The target is the pilus biosynthesis protein PilZ from Pseudoalteromonadaceae, possibly one domain of it.

Target sequence: MQELLVDIEDQDELYRSYMPFLKSGGIFIKTNTRFDMGAAVSLRIMLPDALEEEEATGKVVWITPQGAQNSNPPGIGVSFDTEFELLNDKIVKLLGTALNHDKPTYTM

Starting nanobody, numbered sequentially along the chain: QVQLVESGGGLVQAGGSLRLSCAASGFTYPIVFAYWYRQAPGKEREWVAAIEIGGGDTEYADSVKGRFTISRDNAKNTVYLQMNSLKPEDTAVYYCYVISGDDYWGQGTQVTVSA

In silico complex, binder last:
Amino acid sequence: MQELLVDIEDQDELYRSYMPFLKSGGIFIKTNTRFDMGAAVSLRIMLPDALEEEEATGKVVWITPQGAQNSNPPGIGVSFDTEFELLNDKIVKLLGTALNHDKPTYTM
Amino acid sequence: QVQLVESGGGLVQAGGSLRLSCAASGFTYPIVFAYWYRQAPGKEREWVAAIEIGGGDTEYADSVKGRFTISRDNAKNTVYLQMNSLKPEDTAVYYCYVISGDDYWGQGTQVTVSA
């Protein structure tokens, strides 16, 4: 099982990385390392302003290849294994509180 | 009660086309990602194509890029694989695979491409 270090610097990056439509949540990880679809991975995730890394396991469910024509960077989407619901809940809380009430928008 | 049923396989000459369908039913969670895999005799199952159901983004294995197109019809809960410019090396059993909370495999449909 390959281990990935994921440093999510701020809430905007967390928002862009988070995959809320998965049952147990997931994150997109920017990487040029090649993975097979369905591969098991181990994650060490530093969430914004966290003091300690979060540990998780999951599987590759999406791949953005190098040279993709959309504006997204190359990387993989990883679905968290079901035992990491507490991590998923923490991410939802980090995103929910910041998005709903206090953030100005750029006219759109 | 969850079912994935592939159809559309068959025998075709090299250079021809086929369209595979994967009809999904009985799911309690939305299907989020759908995929086609294939397995040729004596080989391991390999990924062919993926689609993110909500936004429609697609990705393909290098061996099929430009020839195969994955798509979906969300109203019919069905995923398709349009296979053009078929080659004998595309001969395999093709499997539908979906992620909907858990992951699920179809039973497969045989595609045979003659020279």

All structures and binding effects here are computational judgements of a predicted interface, and none has been measured.

Q: The binder's F33, in CDR1, rests against target M19, V61 and W62. How does F to V at position 33 look for binding?

A: Poor; predicted binding deteriorates, and the variant finds no reliable placement. Valine is probably too short to span this hydrophobic patch. The starting sequence remains the working design.

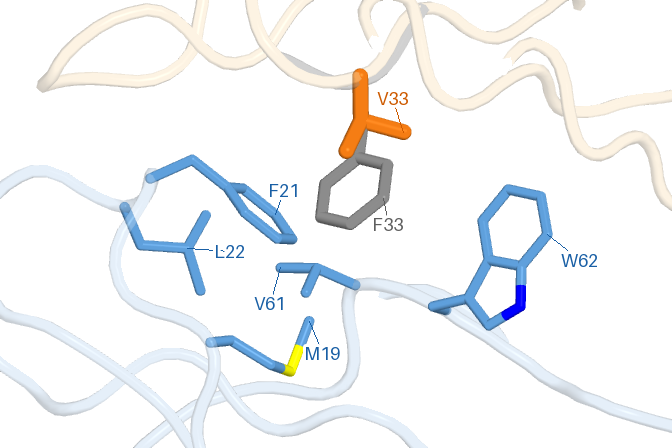
F to V at position 33, laid onto the earlier pose near target M19, V61 and W62, with the old side chain gray, the new one orange and target residues blue. The close-ups each come from a single predicted structure, whose polar contacts are dashed; the text follows the consensus of the predictions, so the two can differ.

Q: What's the verdict on F to I at position 33, facing the same target residues?

A: Unfavourable, with weaker predicted binding and an uncertain pose. Isoleucine is greasy too, but may be a poor stand-in for a flat ring. F33 stays.

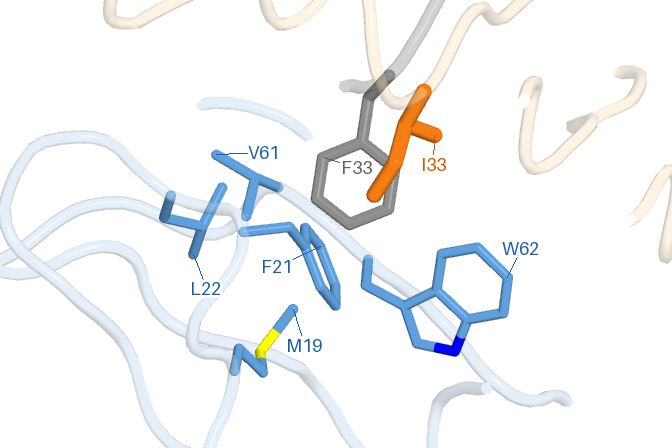
F to I at position 33, with target M19, V61 and W62.

Q: In CDR2, the binder's A50 and E52 both touch target W62. Does A to I at position 50, with E to T at position 52, reduce affinity?

A: Yes, predicted affinity seems to decrease, and no convincing pose emerges. Branched side chains may crowd the tryptophan, though neither substitution can be blamed individually. Both are discarded.

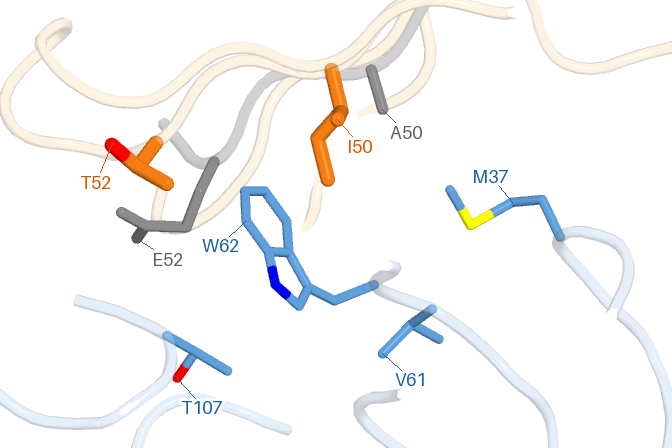
A to I at position 50 and E to T at position 52, near target V61 and W62.

Q: The binder's I51 grazes target W62, and I99 in CDR3 leans on target V61. Would you keep or drop a variant with I to V at position 51 and I to Y at position 99?

A: Drop it; predicted binding suffers and the placement becomes unreliable. Tyrosine could be too bulky beside V61, but this round cannot separate the two substitutions.

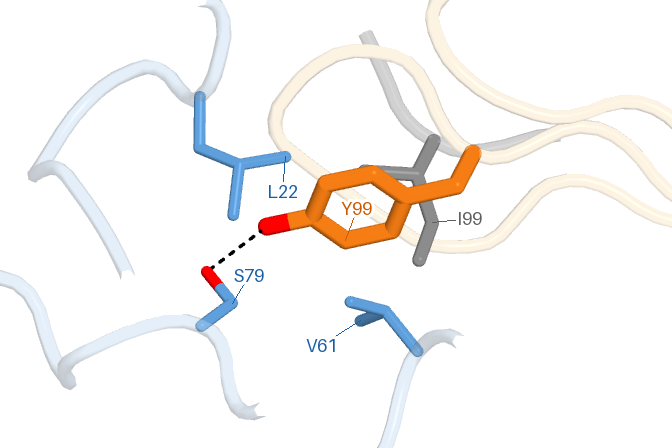
I to Y at position 99, with target L22 and V61.

Q: How does F to M at position 33 look, replacing the ring against target M19, V61 and W62?

A: Poor; modelled binding deteriorates, again without a settled pose. Methionine has length, but perhaps lacks the broad, rigid face this patch needs. F33 stays.

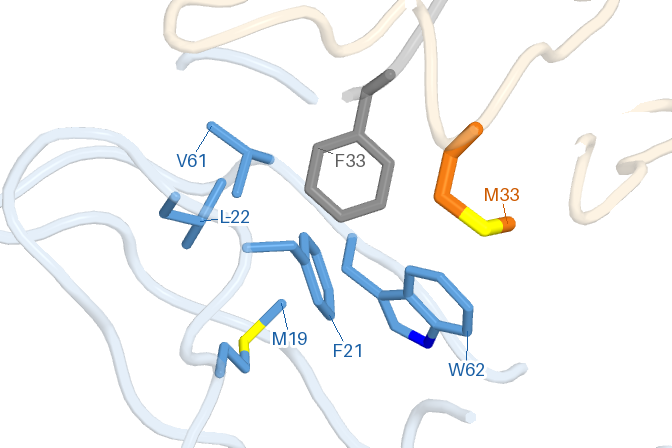
F to M at position 33, with target M19, V61 and W62.

Q: The binder's E52 lies against target W62. What's the verdict on E to Q at position 52?

A: Favourable: predicted binding improves. Q52 still meets W62 and adds a hydrogen bond to the backbone of target T107, although binder F33 loses touch with target V61. A neutral amide can donate a hydrogen bond where a carboxylate cannot, and is easier to bury, which may explain the gain. Q52 joins the working design.

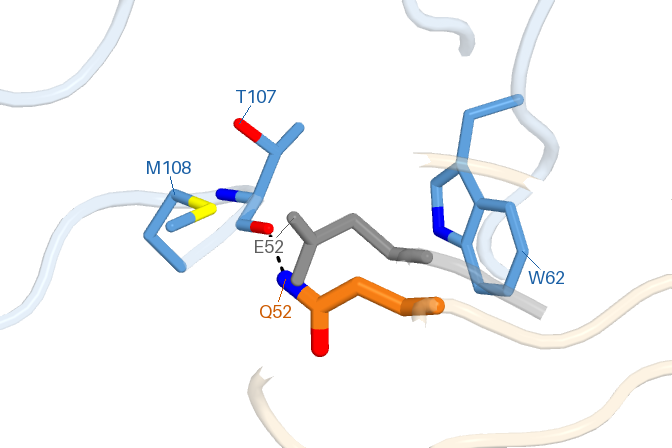
E to Q at position 52, with target W62 and T107.

Q: In CDR3, the binder's G101 forms a backbone-to-backbone hydrogen bond with target K23. Does G to Y at position 101 reduce affinity?

A: No, predicted affinity seems to increase greatly. Y101 preserves that bond and settles against target L22 and K23. The ring probably covers nonpolar surface that glycine leaves bare, including the lysine's hydrocarbon stem. Y101 is carried forward.

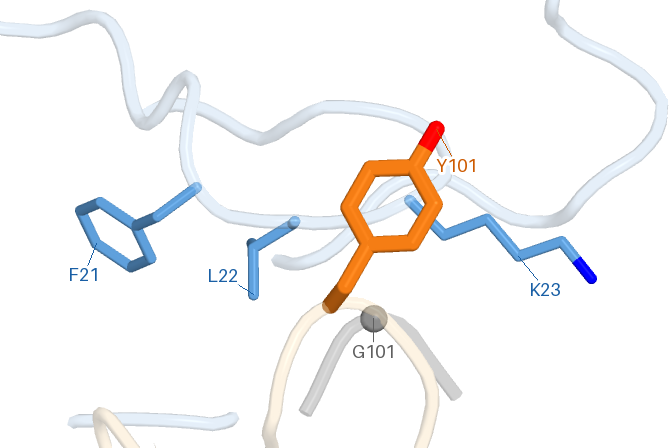
G to Y at position 101, with target L22 and K23.

Q: The binder's Q52 touches target W62 and bonds to the backbone of target T107. Would you keep or drop Q to Y at position 52?

A: Drop it; computed binding suffers. Y52 still contacts W62, but the T107 bond disappears, as does a hydrogen bond between binder D57 and target N70. The ring apparently cannot make up for those polar links.

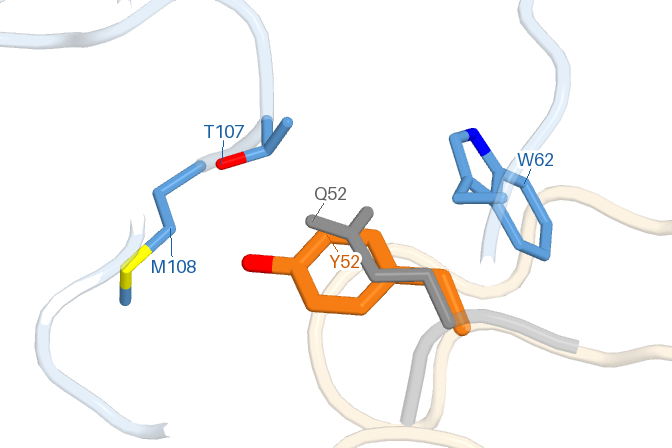
Q to Y at position 52, with target W62 and T107.

Q: The binder's I99 sits against target V61. How does I to L at position 99 look?

A: Poor; predicted binding deteriorates. L99 reaches target L22 as well as V61, but binder V32 and F33 both lose target F21. Moving the branch point may disturb the neighbouring fit. I99 stays.

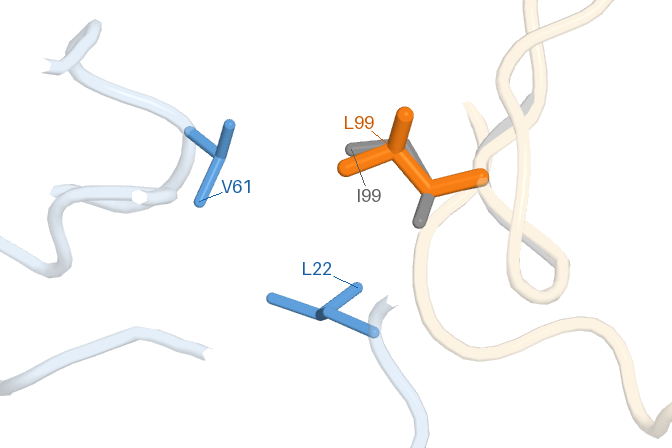
I to L at position 99, with target L22 and V61.

Q: The binder's F33 now contacts target M19, F21, V61 and W62, while its T58 brushes W62. What's the verdict on F to K at position 33 with T to S at position 58?

A: Very unfavourable, with much weaker predicted binding. K33 touches W62 and hydrogen-bonds to the backbone of target I63, while S58 skims target Q69. The pose shifts, separating binder Y35, W47 and D57 from target V61, M37 and W62 respectively. Binder Y37 and Y97 pick up M37, and binder E44 approaches the like-charged target D36. A charge in the hydrophobic patch is a plausible cause, though it is not tested alone. Neither substitution is kept.

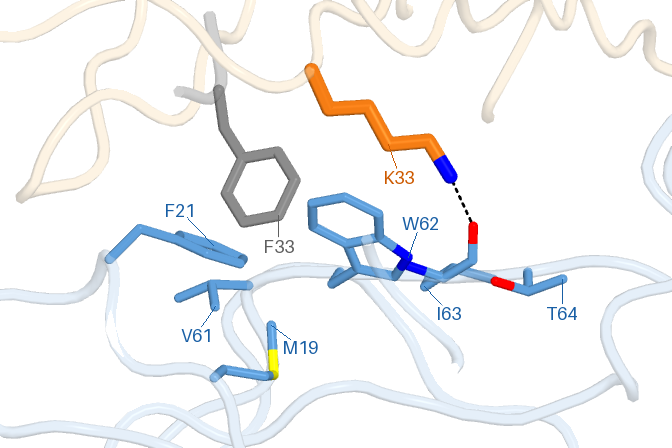
F to K at position 33, with target V61, W62 and I63.

Q: With Q52 and Y101 in the binder, does F to V at position 33, against target M19, F21, V61 and W62, reduce affinity?

A: Yes, predicted affinity seems to fall sharply, and no dependable pose remains. The gains elsewhere apparently cannot replace the ring, so F33 stays.

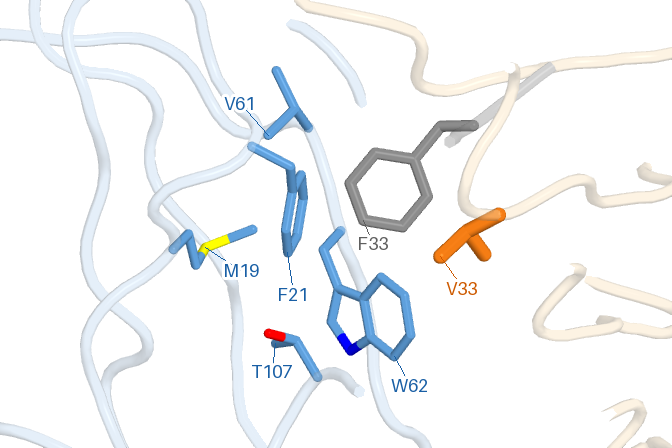
F to V at position 33, with target M19, F21, V61 and W62.

Q: The binder's T58 makes only glancing contact with target W62. Would you keep or drop T to L at position 58?

A: Drop it; modelled binding suffers. L58 finds no lasting partner, and binder Y35 stops pressing against target V61. The contacts do not explain that distant effect.

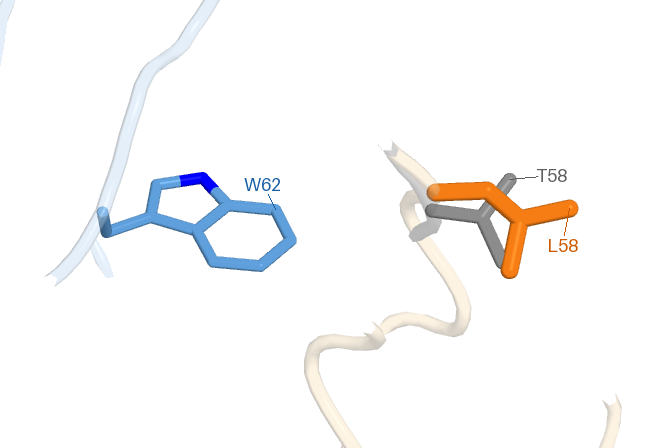
T to L at position 58, with target W62.

Q: The binder's G54 and G55, in CDR2, have no steady hold on the target. How does G to Q at position 54 with G to R at position 55 look?

A: Promising: predicted binding improves. Both new side chains lie against target M108. Their long stems probably extend the interface while their polar tips stay in water, but the credit cannot be divided between them. Both enter the working design.

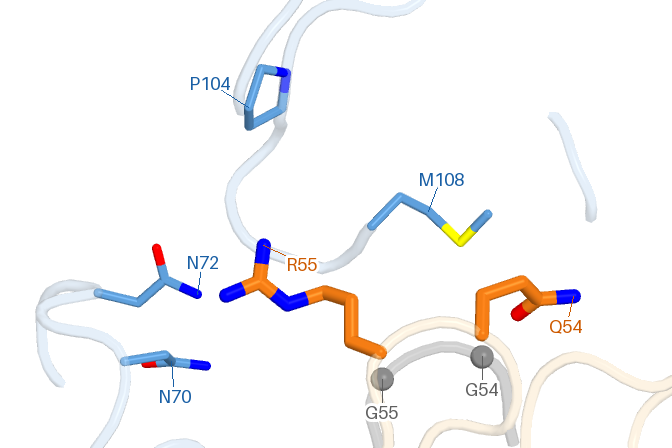
G to Q at position 54 and G to R at position 55, with target N70, N72 and M108.

Q: In CDR1, the binder's Y35 touches target M37 and V61 and hydrogen-bonds to the V61 backbone. What's the verdict on Y to I at position 35?

A: Very unfavourable, with far weaker predicted binding. I35 meets only target W62, and the pose moves. Binder F33 trades target V61 for T107, binder Y37 replaces W47 against target M37, binder Q52 leaves W62, and binder E44 nears target D36. Tyrosine's ring and hydroxyl together probably fix the binder's orientation. Y35 stays.

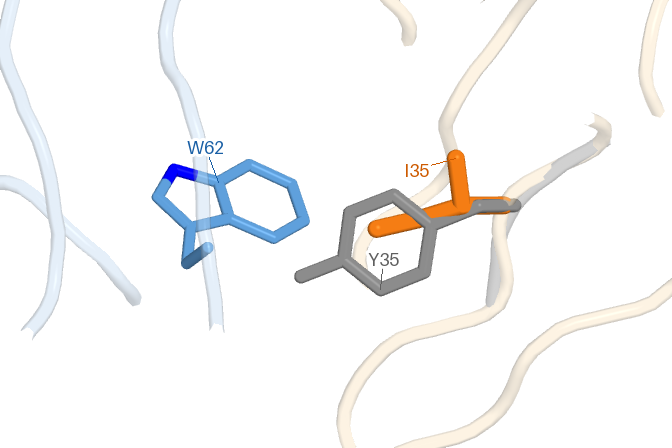
Y to I at position 35, with the old binder laid onto the new pose beside target W62.

Q: Does I to V at position 99, where the binder rests on target V61, reduce affinity?

A: Yes, computed affinity seems to decrease a great deal. V99 merely grazes target L22, and both it and binder F33 are out of contact with V61. Since leucine also falls short, the site seems to need isoleucine's shape as well as its size. I99 stays.

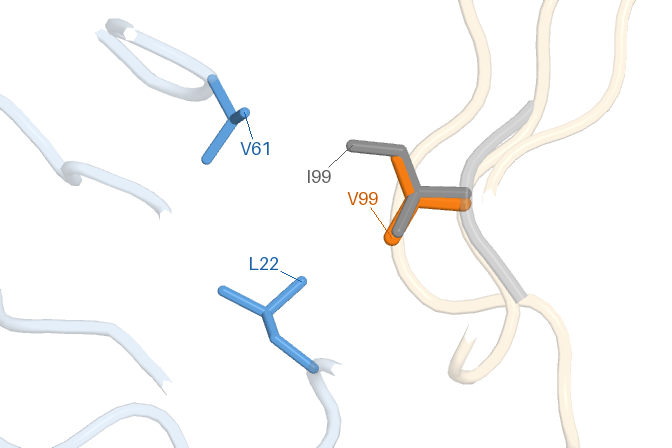
I to V at position 99, with target L22 and V61.

Q: Would you keep or drop Q to M at position 52, replacing the amide that meets target W62 and bonds to target T107?

A: Drop it; predicted binding suffers. M52 touches both residues but makes no hydrogen bond. As with tyrosine, nonpolar contact seems worth less here than a well-placed donor.

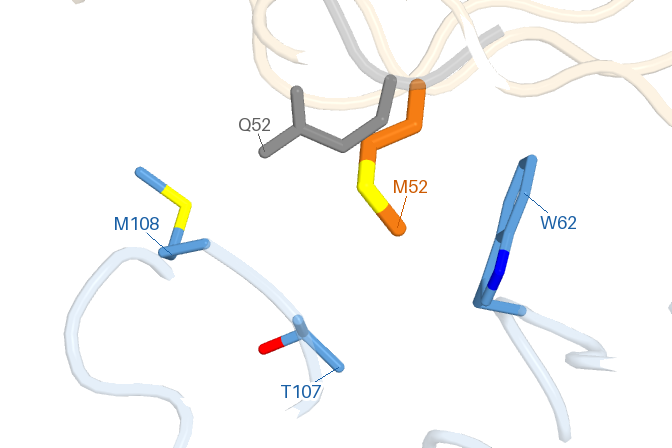
Q to M at position 52, with target W62 and T107.

Q: The binder's F33 currently contacts target F21, V61 and W62. How does F to Y at position 33 look?

A: Very poor; predicted binding deteriorates steeply. Y33 touches target M19 and W62 but leaves F21 and V61, and binder Q52 loses its bond to target T107. The added hydroxyl probably fits badly in this snug, nonpolar site. F33 stays.

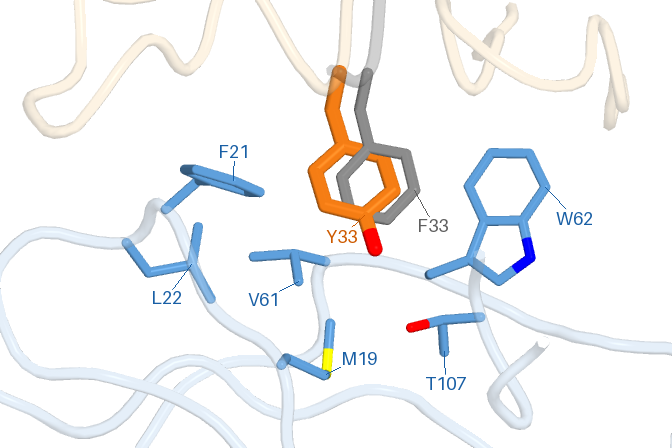
F to Y at position 33, with target M19, F21, V61 and W62.

The best design carries Q52, Q54, R55 and Y101. It has a confidently modelled interface and is predicted to bind far better than the start.

Final sequence: QVQLVESGGGLVQAGGSLRLSCAASGFTYPIVFAYWYRQAPGKEREWVAAIQIQRGDTEYADSVKGRFTISRDNAKNTVYLQMNSLKPEDTAVYYCYVISYDDYWGQGTQVTVSA

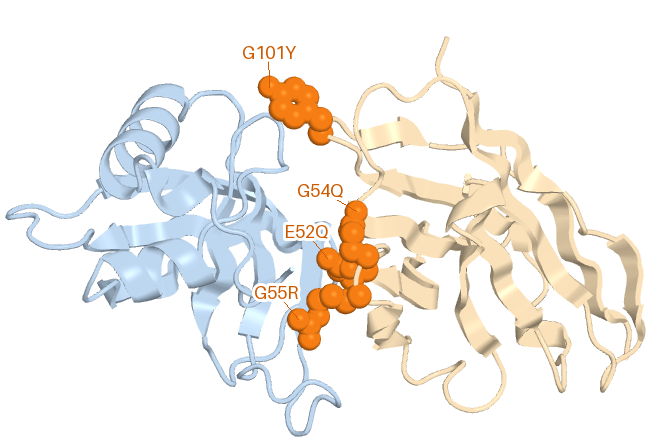
The final complex, with the target pale blue, the binder pale orange and side chains that differ from the start as orange spheres.

The predictions favour a closely fitted hydrophobic core around target V61 and W62. On the binder, that means phenylalanine at 33, isoleucine at 99 and tyrosine at 35, which also bonds to the target backbone. Around this core they favour glutamine at 52 for the backbone of target T107, tyrosine at 101 against target L22 and K23, and the long Q54 and R55 pair against target M108.

Binder W47 against target M37, and salt bridges from binder D62 to target R34 and binder D102 to target K23, also support the modelled interface, though no round tests them. The predictions argue against reshaping the core even conservatively, replacing the amide at 52 with a hydrophobic group, or putting leucine at 58. The computed gains come from keeping the core intact and adding contacts at its edge.